Client: My starting design is a nanobody against the gliding motility-associated protein GldM C-terminal domain-containing protein from Hanstruepera, possibly just one domain of it.

Target: MKLSLFAVLLFLSLNVFAQEEITNCEVTLTKEAFLQKPIPDSCFGLSVDEIPPKIRSFKIKFRKHPSISLHGNQLNGLGKNYLKMTPVGDYITIFDIKLLEESNIKPPKSIVIEIVSKKE

Nanobody: QVQLVESGGGSVQAGGSLRLSCAASGSISSIYRMGWYRQAPGKQRELVAAIYNDGRIIYADFVKGRFTISRDNAKNTVYLQMNSLKPEDTAVYYCKAEKRTENVEDPFEIYWGQGTQVTVSS

The two are predicted to dock like this:
């Protein structure tokens, strides 16, 4: 086994382990964009031809409020109220994402959304 | 815990300049991003500028090259140089610091300063 091939295999192994331990998606969204689609398609690392997977459920954490469980890629009435109370510059965290169907596309372990004003 | 001490606000005539400072102290080793936000009466708080620990900088569109954010790592201080000030820049300016955590539900701790008033008269 040549040294260069051994080094490539080690590099690939380390990257896989590190990616699985710290993988998250960080985005900025206006409240309007977030309300329309809480989990953005960009968080799935899609190829040009790939269709984003459908969402069965996820958990969401607004600052100063308990986390809530949601179905589909949408907010319920409580989540909409928490969004109203979220100031610009605060973060919302989405986690425990479960897909509706089996998929080769893995969801991120978490999504961190900074709420920005419309003029961003 | 992180403490933020803001200074440099005040009153100026239109076209003038101000330099805001935000000194961070306490448990500052894991600060990921620092930035400036502003809020005028009756308006939403909005981002002005931010600087990341890797040196990346972002500005709001309304800045249009008039403001410059910078960081002095030795002093753990972030500055906002504000030039060509306009009456619409009148607002309370807030410093924000963000630390990473290992908590999946709450991956950032955020800290706000108390704010400093900037008033630009015509």
């Amino acid at each position: 086994m040549k040294l260069s091939l051994f080094a490539v295999l080690l590099f690939l192994s380390l990257n896989v382990f590190a990616q699985e331990e710290i993988t998250n998606c960080e985005v900025t969204l206006t409240k309007e964009a977030f309300l329309q689609k809480p989990i953005p398609d960009s968080c799935f690392g899609l190829s040009v031809d790939e269709i984003p997977p459908k969402i069965r459920s996820f958990k969401i954490k607004f600052r100063k409020h308990p986390s809530i469980s949601l179905h589909g890629n949408q907010l319920n009435g409580l989540g909409k109220n928490y969004l109203k109370m979220t100031p610009v510059g605060d973060y919302i965290t989405i986690f425990d994402i479960k897909l509706l169907e089996e998929s080769n596309i893995k969801p991120p372990k978490s999504i961190v959304i900074e709420i920005v004003s419309k003029k961003e | 815990q992180v403490q933020l001490v803001e200074s440099g606000g005040g009153s100026v005539q239109a076209g003038g300049s101000l330099r805001l400072s935000c000194a961070a102290s306490g448990s500052i080793s894991s600060i990921y991003r620092m930035g400036w936000y502003r809020q005028a009466p009756g308006k939403q708080r909005e981002l002005v500028a931010a600087i990341y620990n890797d040196g990346r900088i972002i500005y709001a569109d309304f800045v249009k090259g008039r403001f410059t954010i910078s960081r002095d790592n030795a002093k753990n201080t972030v500055y906002l140089q504000m030039n060509s000030l306009k009456p619409e820049d009148t607002a309370v300016y807030y410093c924000k610091a963000e630390k990473r955590t290992e908590n999946v539900e709450d991956p950032f701790e955020i800290y706000w300063g108390q704010g400093t008033q900037v008033t630009v008269s015509s």

How does it sit?

Consultant: It has no reliable placement on the target. All structures and binding effects here are predictions from computer-built interfaces, not measurements. Numbering runs sequentially along each chain, and residues are the nanobody's unless I assign them to the target.

Client: What does R33K do in CDR1?

Consultant: Predicted affinity falls. Neither version docks convincingly, so contacts cannot explain why.

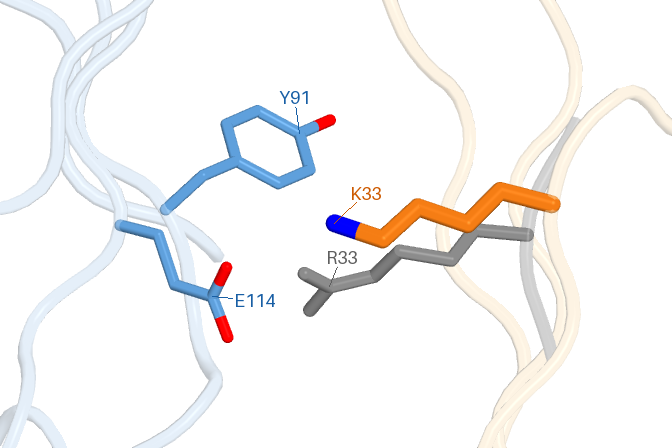
R33K with target Y91 and E114, showing the old side chain gray, the new one orange and target residues blue. Each close-up shows one of several predicted models, with close polar atoms joined by dashes; some don't hold up in repeat predictions, and the text doesn't count them.

Client: And Y32Q/V104N/F108D, across CDR1 and CDR3?

Consultant: Predicted affinity decreases. Three aromatic or aliphatic side chains become more polar, but there is still no dependable pose to interpret. The starting design remains the parent sequence, on which the next round builds.

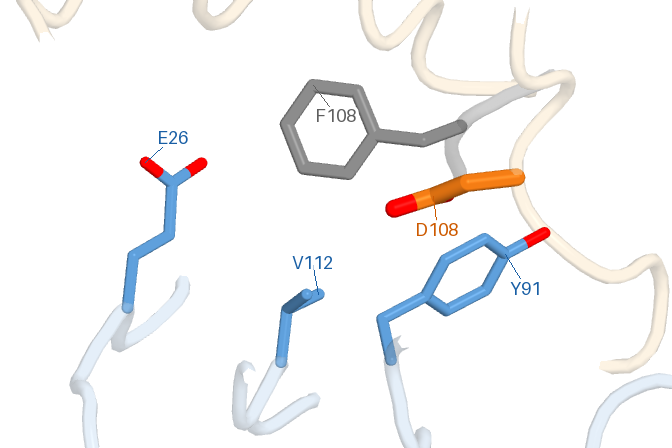
F108D with target E26, Y91 and V112.

Client: What about R33K/F108I?

Consultant: Predicted affinity rises, and this becomes the parent sequence. A pose emerges, with K33 forming a salt bridge to target E114 and I108 resting against target strand residues Y91 and V112. Since R33K alone is unfavorable, F108I makes the difference here, perhaps because isoleucine fits where a ring cannot.

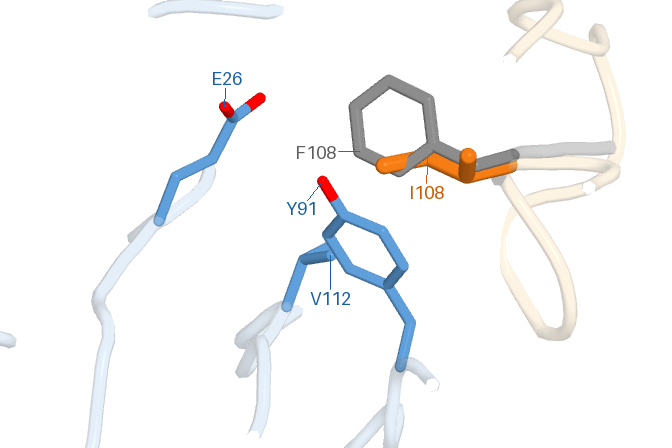
F108I with target E26, Y91 and V112.

Client: How does K96N fare in CDR3?

Consultant: It is predicted to be very damaging. K96 hydrogen-bonds to the target's G89 backbone and pairs with its E114. Short, neutral asparagine probably cannot do both jobs, and the placement becomes uncertain.

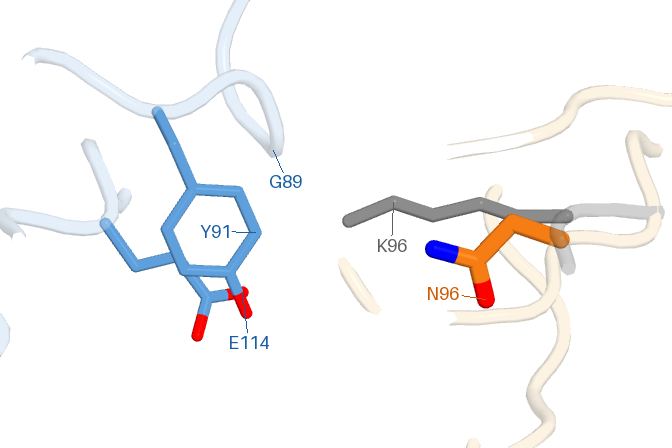
K96N with target G89, Y91 and E114.

Client: And E98R, in the same loop?

Consultant: Predicted affinity increases sharply, so the mutation is kept. E98 hydrogen-bonds to target Y91 but sits near the like-charged target E114. Arginine still lies against that tyrosine and forms salt bridges with target E21 and E26, suggesting that this acidic region welcomes more positive charge. The pose shifts too: K33 gains a bridge to target E26 as R100 loses one, and framework Q44 and R45 reach target S117.

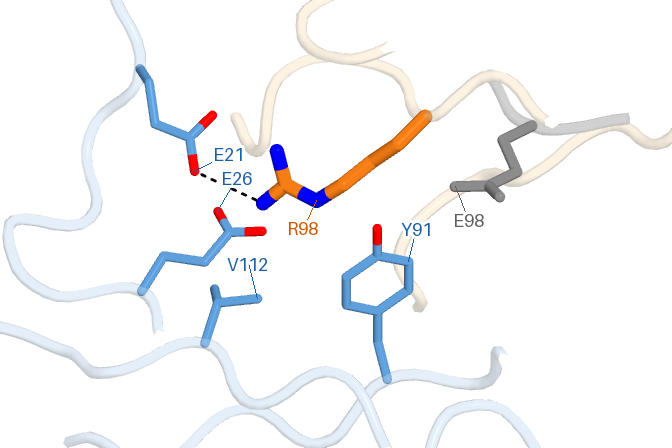
E98R with target E21, E26, Y91 and V112.

Client: What happens with R98F/T101G/I108F, all in CDR3?

Consultant: Predicted affinity falls steeply, and no clear pose remains. The changes remove R98's charge, the T101 side chain that touches target I22 and T23, and I108's fit against target R63, Y91 and V112. Their effects cannot be separated.

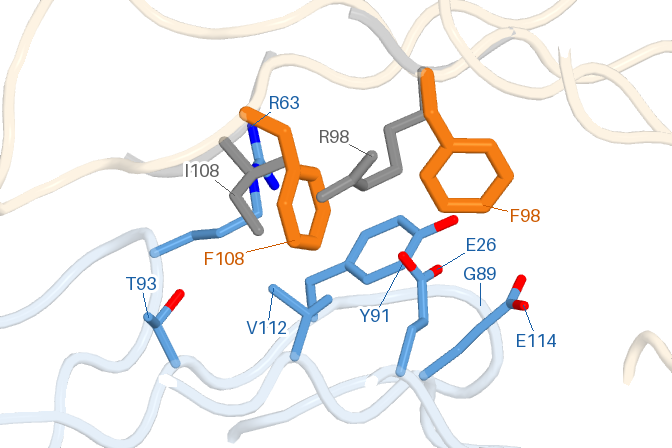
I108F and R98F laid onto the earlier pose, with target residues including E26, R63, Y91 and V112.

Client: What of V104P/I110L, also in CDR3?

Consultant: The pair is predicted to be advantageous and joins the parent sequence. P104 keeps valine's contact with target F95 but not T93, while L110 adds target D90 to its contacts with target R63 and Y91. K96 gains a hydrogen bond to that tyrosine. Proline may stiffen the loop and leucine may fit better, but neither is tested alone.

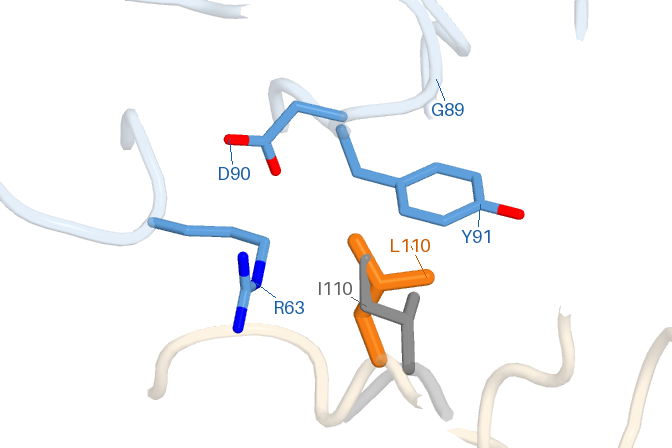
I110L with target R63, G89, D90 and Y91.

Client: How about I57L/R98D?

Consultant: Predicted affinity decreases greatly. Position 57 in CDR2 makes no lasting contact either way. D98 hydrogen-bonds to target Y91, but both R98's and K33's salt bridges to target E26 disappear, the likelier cause.

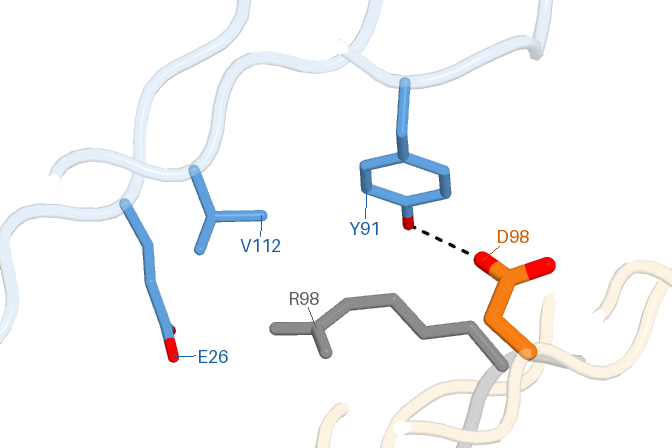
R98D with target E26, Y91 and V112.

Client: And I108L?

Consultant: It is predicted to be severely damaging. I108 nestles against target R63, Y91 and V112, with a backbone hydrogen bond to that arginine, whereas the leucine variant finds no trustworthy pose. The side chains are isomers, so shape appears to matter beyond hydrophobicity.

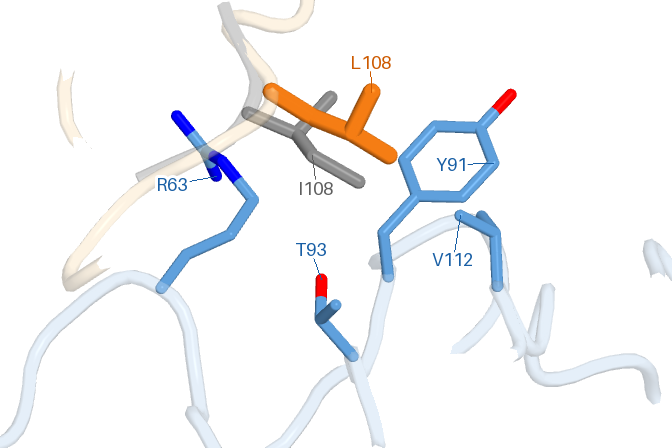
I108L laid onto the earlier pose, with target R63, Y91, T93 and V112.

Client: What does the round with R98I/I108G show?

Consultant: Predicted affinity falls a long way. I98 still touches target Y91 but cannot pair with target E26. G108 keeps the backbone hydrogen bond but has no side chain to pack, and the nanobody shifts. Either loss could contribute.

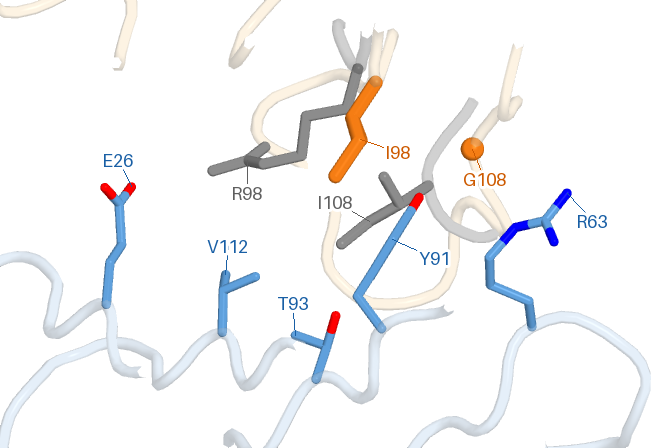
I108G and R98I with target residues including E26, R63, Y91 and V112.

Client: And R98D by itself?

Consultant: Predicted affinity decreases sharply, so the earlier drop does not require I57L. Positions 98 and 33 again lose their bridges to target E26. A new one from R56 and new hydrogen bonds to target Y91 apparently do not compensate.

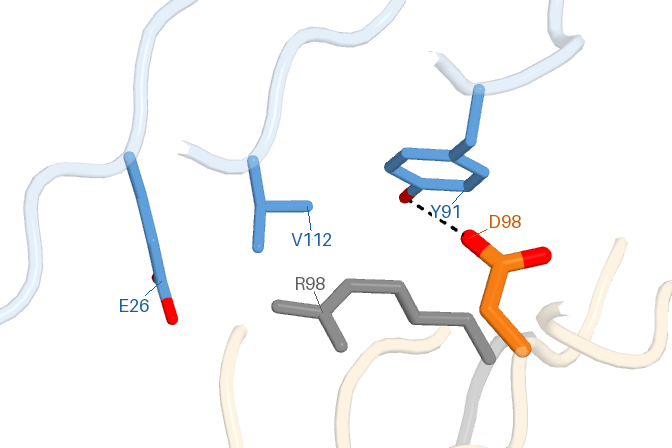
R98D with target E26, Y91 and V112.

Client: What about K96R/R100I in CDR3?

Consultant: This is predicted to be highly damaging. Despite keeping the charge, R96 holds none of lysine's contacts with target G89, Y91 and E114. R100's contact with target E21 gives way to I100 grazing target N24. The pose moves and K33 loses both salt bridges, though neither mutation can be singled out.

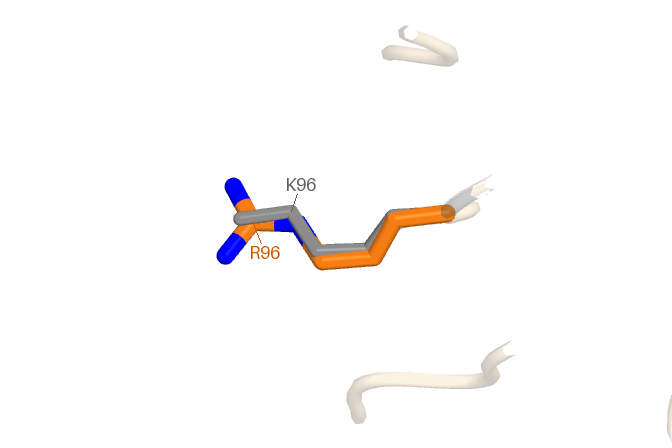
K96R with the old binder laid onto the new pose, and no target residue near enough to draw.

Client: How does M34I/Y52R/R98D fare?

Consultant: Predicted affinity rises, and all three enter the parent sequence. In CDR2, Y52 merely touches target E26, whereas R52 forms a salt bridge with it. Position 98 trades its own bridge for a hydrogen bond to target Y91, but R100 and Y32 now engage target E26 too. Position 34 in CDR1 has no stable contact before or after. R52 plausibly replaces the charge lost at 98, although M34I may contribute indirectly.

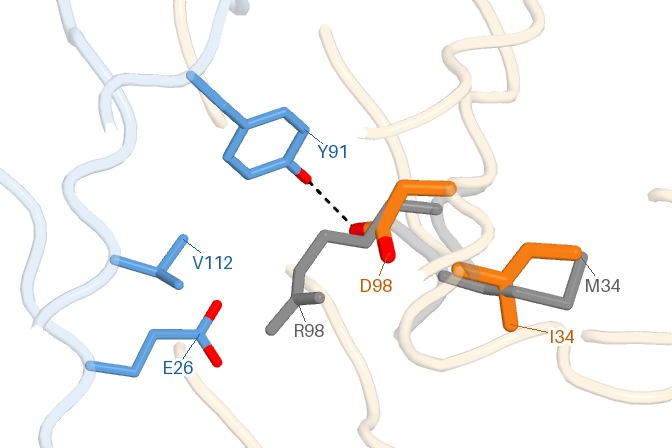
R98D and M34I with target E26, Y91 and V112.

Client: And R52A/R100P/P107Q?

Consultant: Predicted affinity falls heavily. Both arginine bridges to target E26 vanish, as does K33's. In CDR3, Q107 keeps proline's contact with target R63 but loses target K61. Stripping charge from around the glutamate is a likely cause, though loop shape may also suffer.

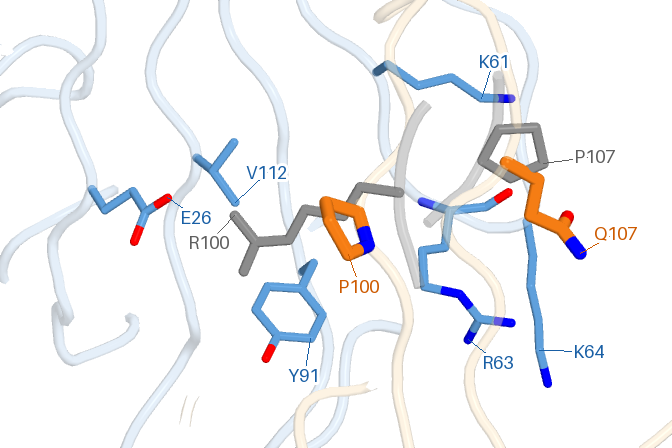
P107Q and R100P with target residues including E26, K61 and R63.

Client: What comes of D98A/I108V?

Consultant: A large decrease in predicted affinity. Alanine cannot make aspartate's hydrogen bond to target Y91, and the shorter valine no longer reaches target V112. K33 and K96 also lose contacts with that tyrosine, so these small trims may loosen their surroundings.

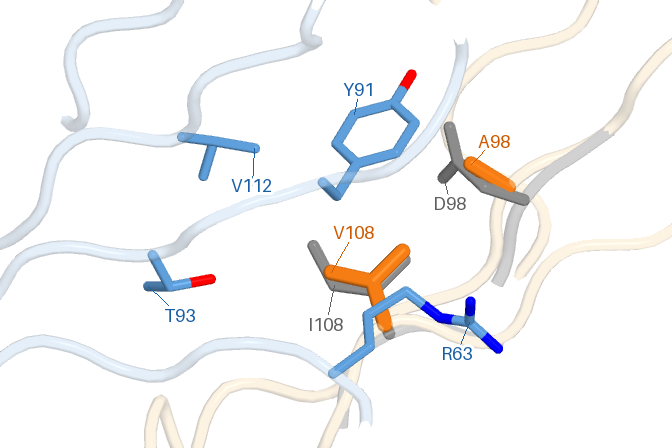
I108V and D98A with target R63, Y91, T93 and V112.

Client: How about R52K/E105R?

Consultant: The pair is predicted to be strongly damaging. K52 keeps the bridge to target E26, while CDR3 position 105 swaps a hydrogen bond to target S67 for a salt bridge with target D96. Those contacts hardly explain the result, though lost framework contacts with target V116 and S117 may matter.

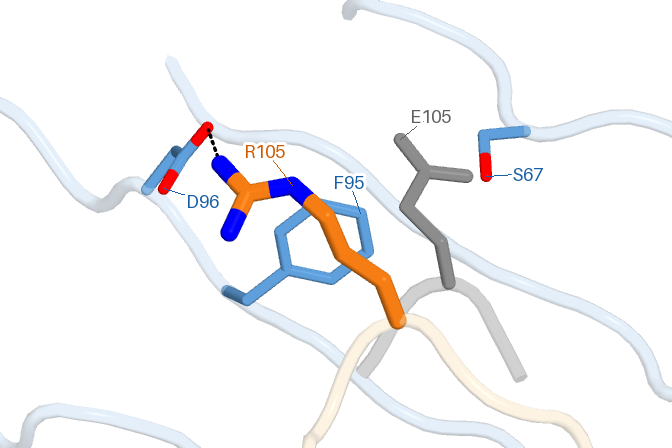
E105R with target S67, F95 and D96.

Client: And K33G/K96E?

Consultant: Predicted affinity decreases steeply, with no credible pose left. Both lysines that pair with target E114 are gone, and the new glutamate would probably repel it.

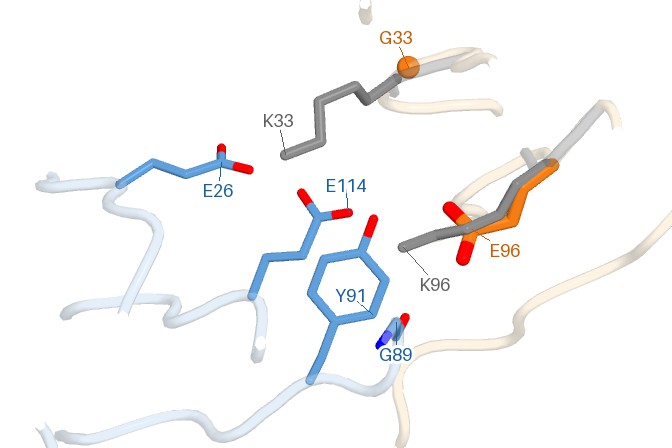
K96E and K33G laid onto the earlier pose, with target E26, G89, Y91 and E114.

Client: What does R100N do?

Consultant: Predicted affinity falls sharply. Arginine bridges to target E26, while asparagine makes no persistent contact. The pose shifts, and Y32 and K33 also lose their bonds to that glutamate, suggesting that R100 helps hold the cluster together.

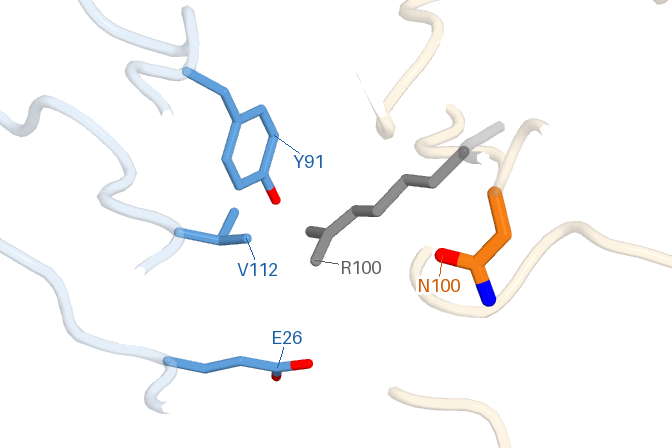
R100N with target E26, Y91 and V112.

Client: Which design comes out best overall?

Consultant: The one carrying R33K/M34I/Y52R/E98D/V104P/F108I/I110L relative to the start. Its predicted affinity is far higher, and its interface is modelled with confidence.

Sequence: QVQLVESGGGSVQAGGSLRLSCAASGSISSIYKIGWYRQAPGKQRELVAAIRNDGRIIYADFVKGRFTISRDNAKNTVYLQMNSLKPEDTAVYYCKADKRTENPEDPIELYWGQGTQVTVSS

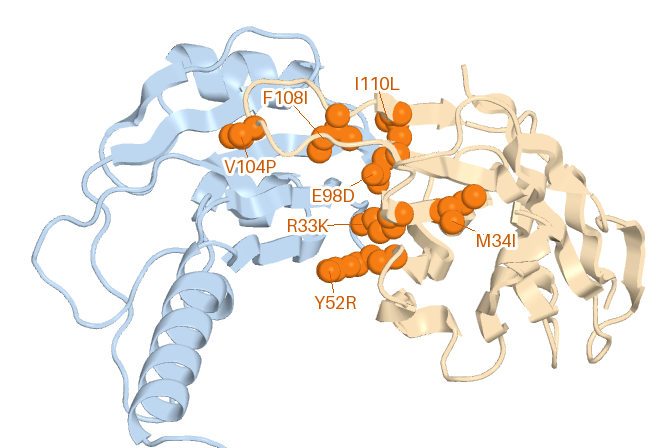
The whole final complex, with the target pale blue, the binder pale orange and side chains that differ from the start as orange spheres.

Client: So what does this target want from a binder?

Consultant: The predictions favor positive side chains around two target glutamates: K33, R52 and R100 at target E26, and K33 and K96 at target E114. They also favor isoleucine at 108, against target R63, Y91 and V112. Position 98 depends on its neighbors, with arginine preferred in the earlier background and aspartate accepted alongside M34I/Y52R. Around this core, P104 and E105 meet target F95, P107 and L110 meet target R63, and framework Y37, R45 and L47 add support.

The predictions argue against removing positive charge near those glutamates without replacing it, and against assuming that similar side chains are interchangeable. Even leucine at 108 is predicted to cost much affinity, and every variant that replaces K96 fares far worse.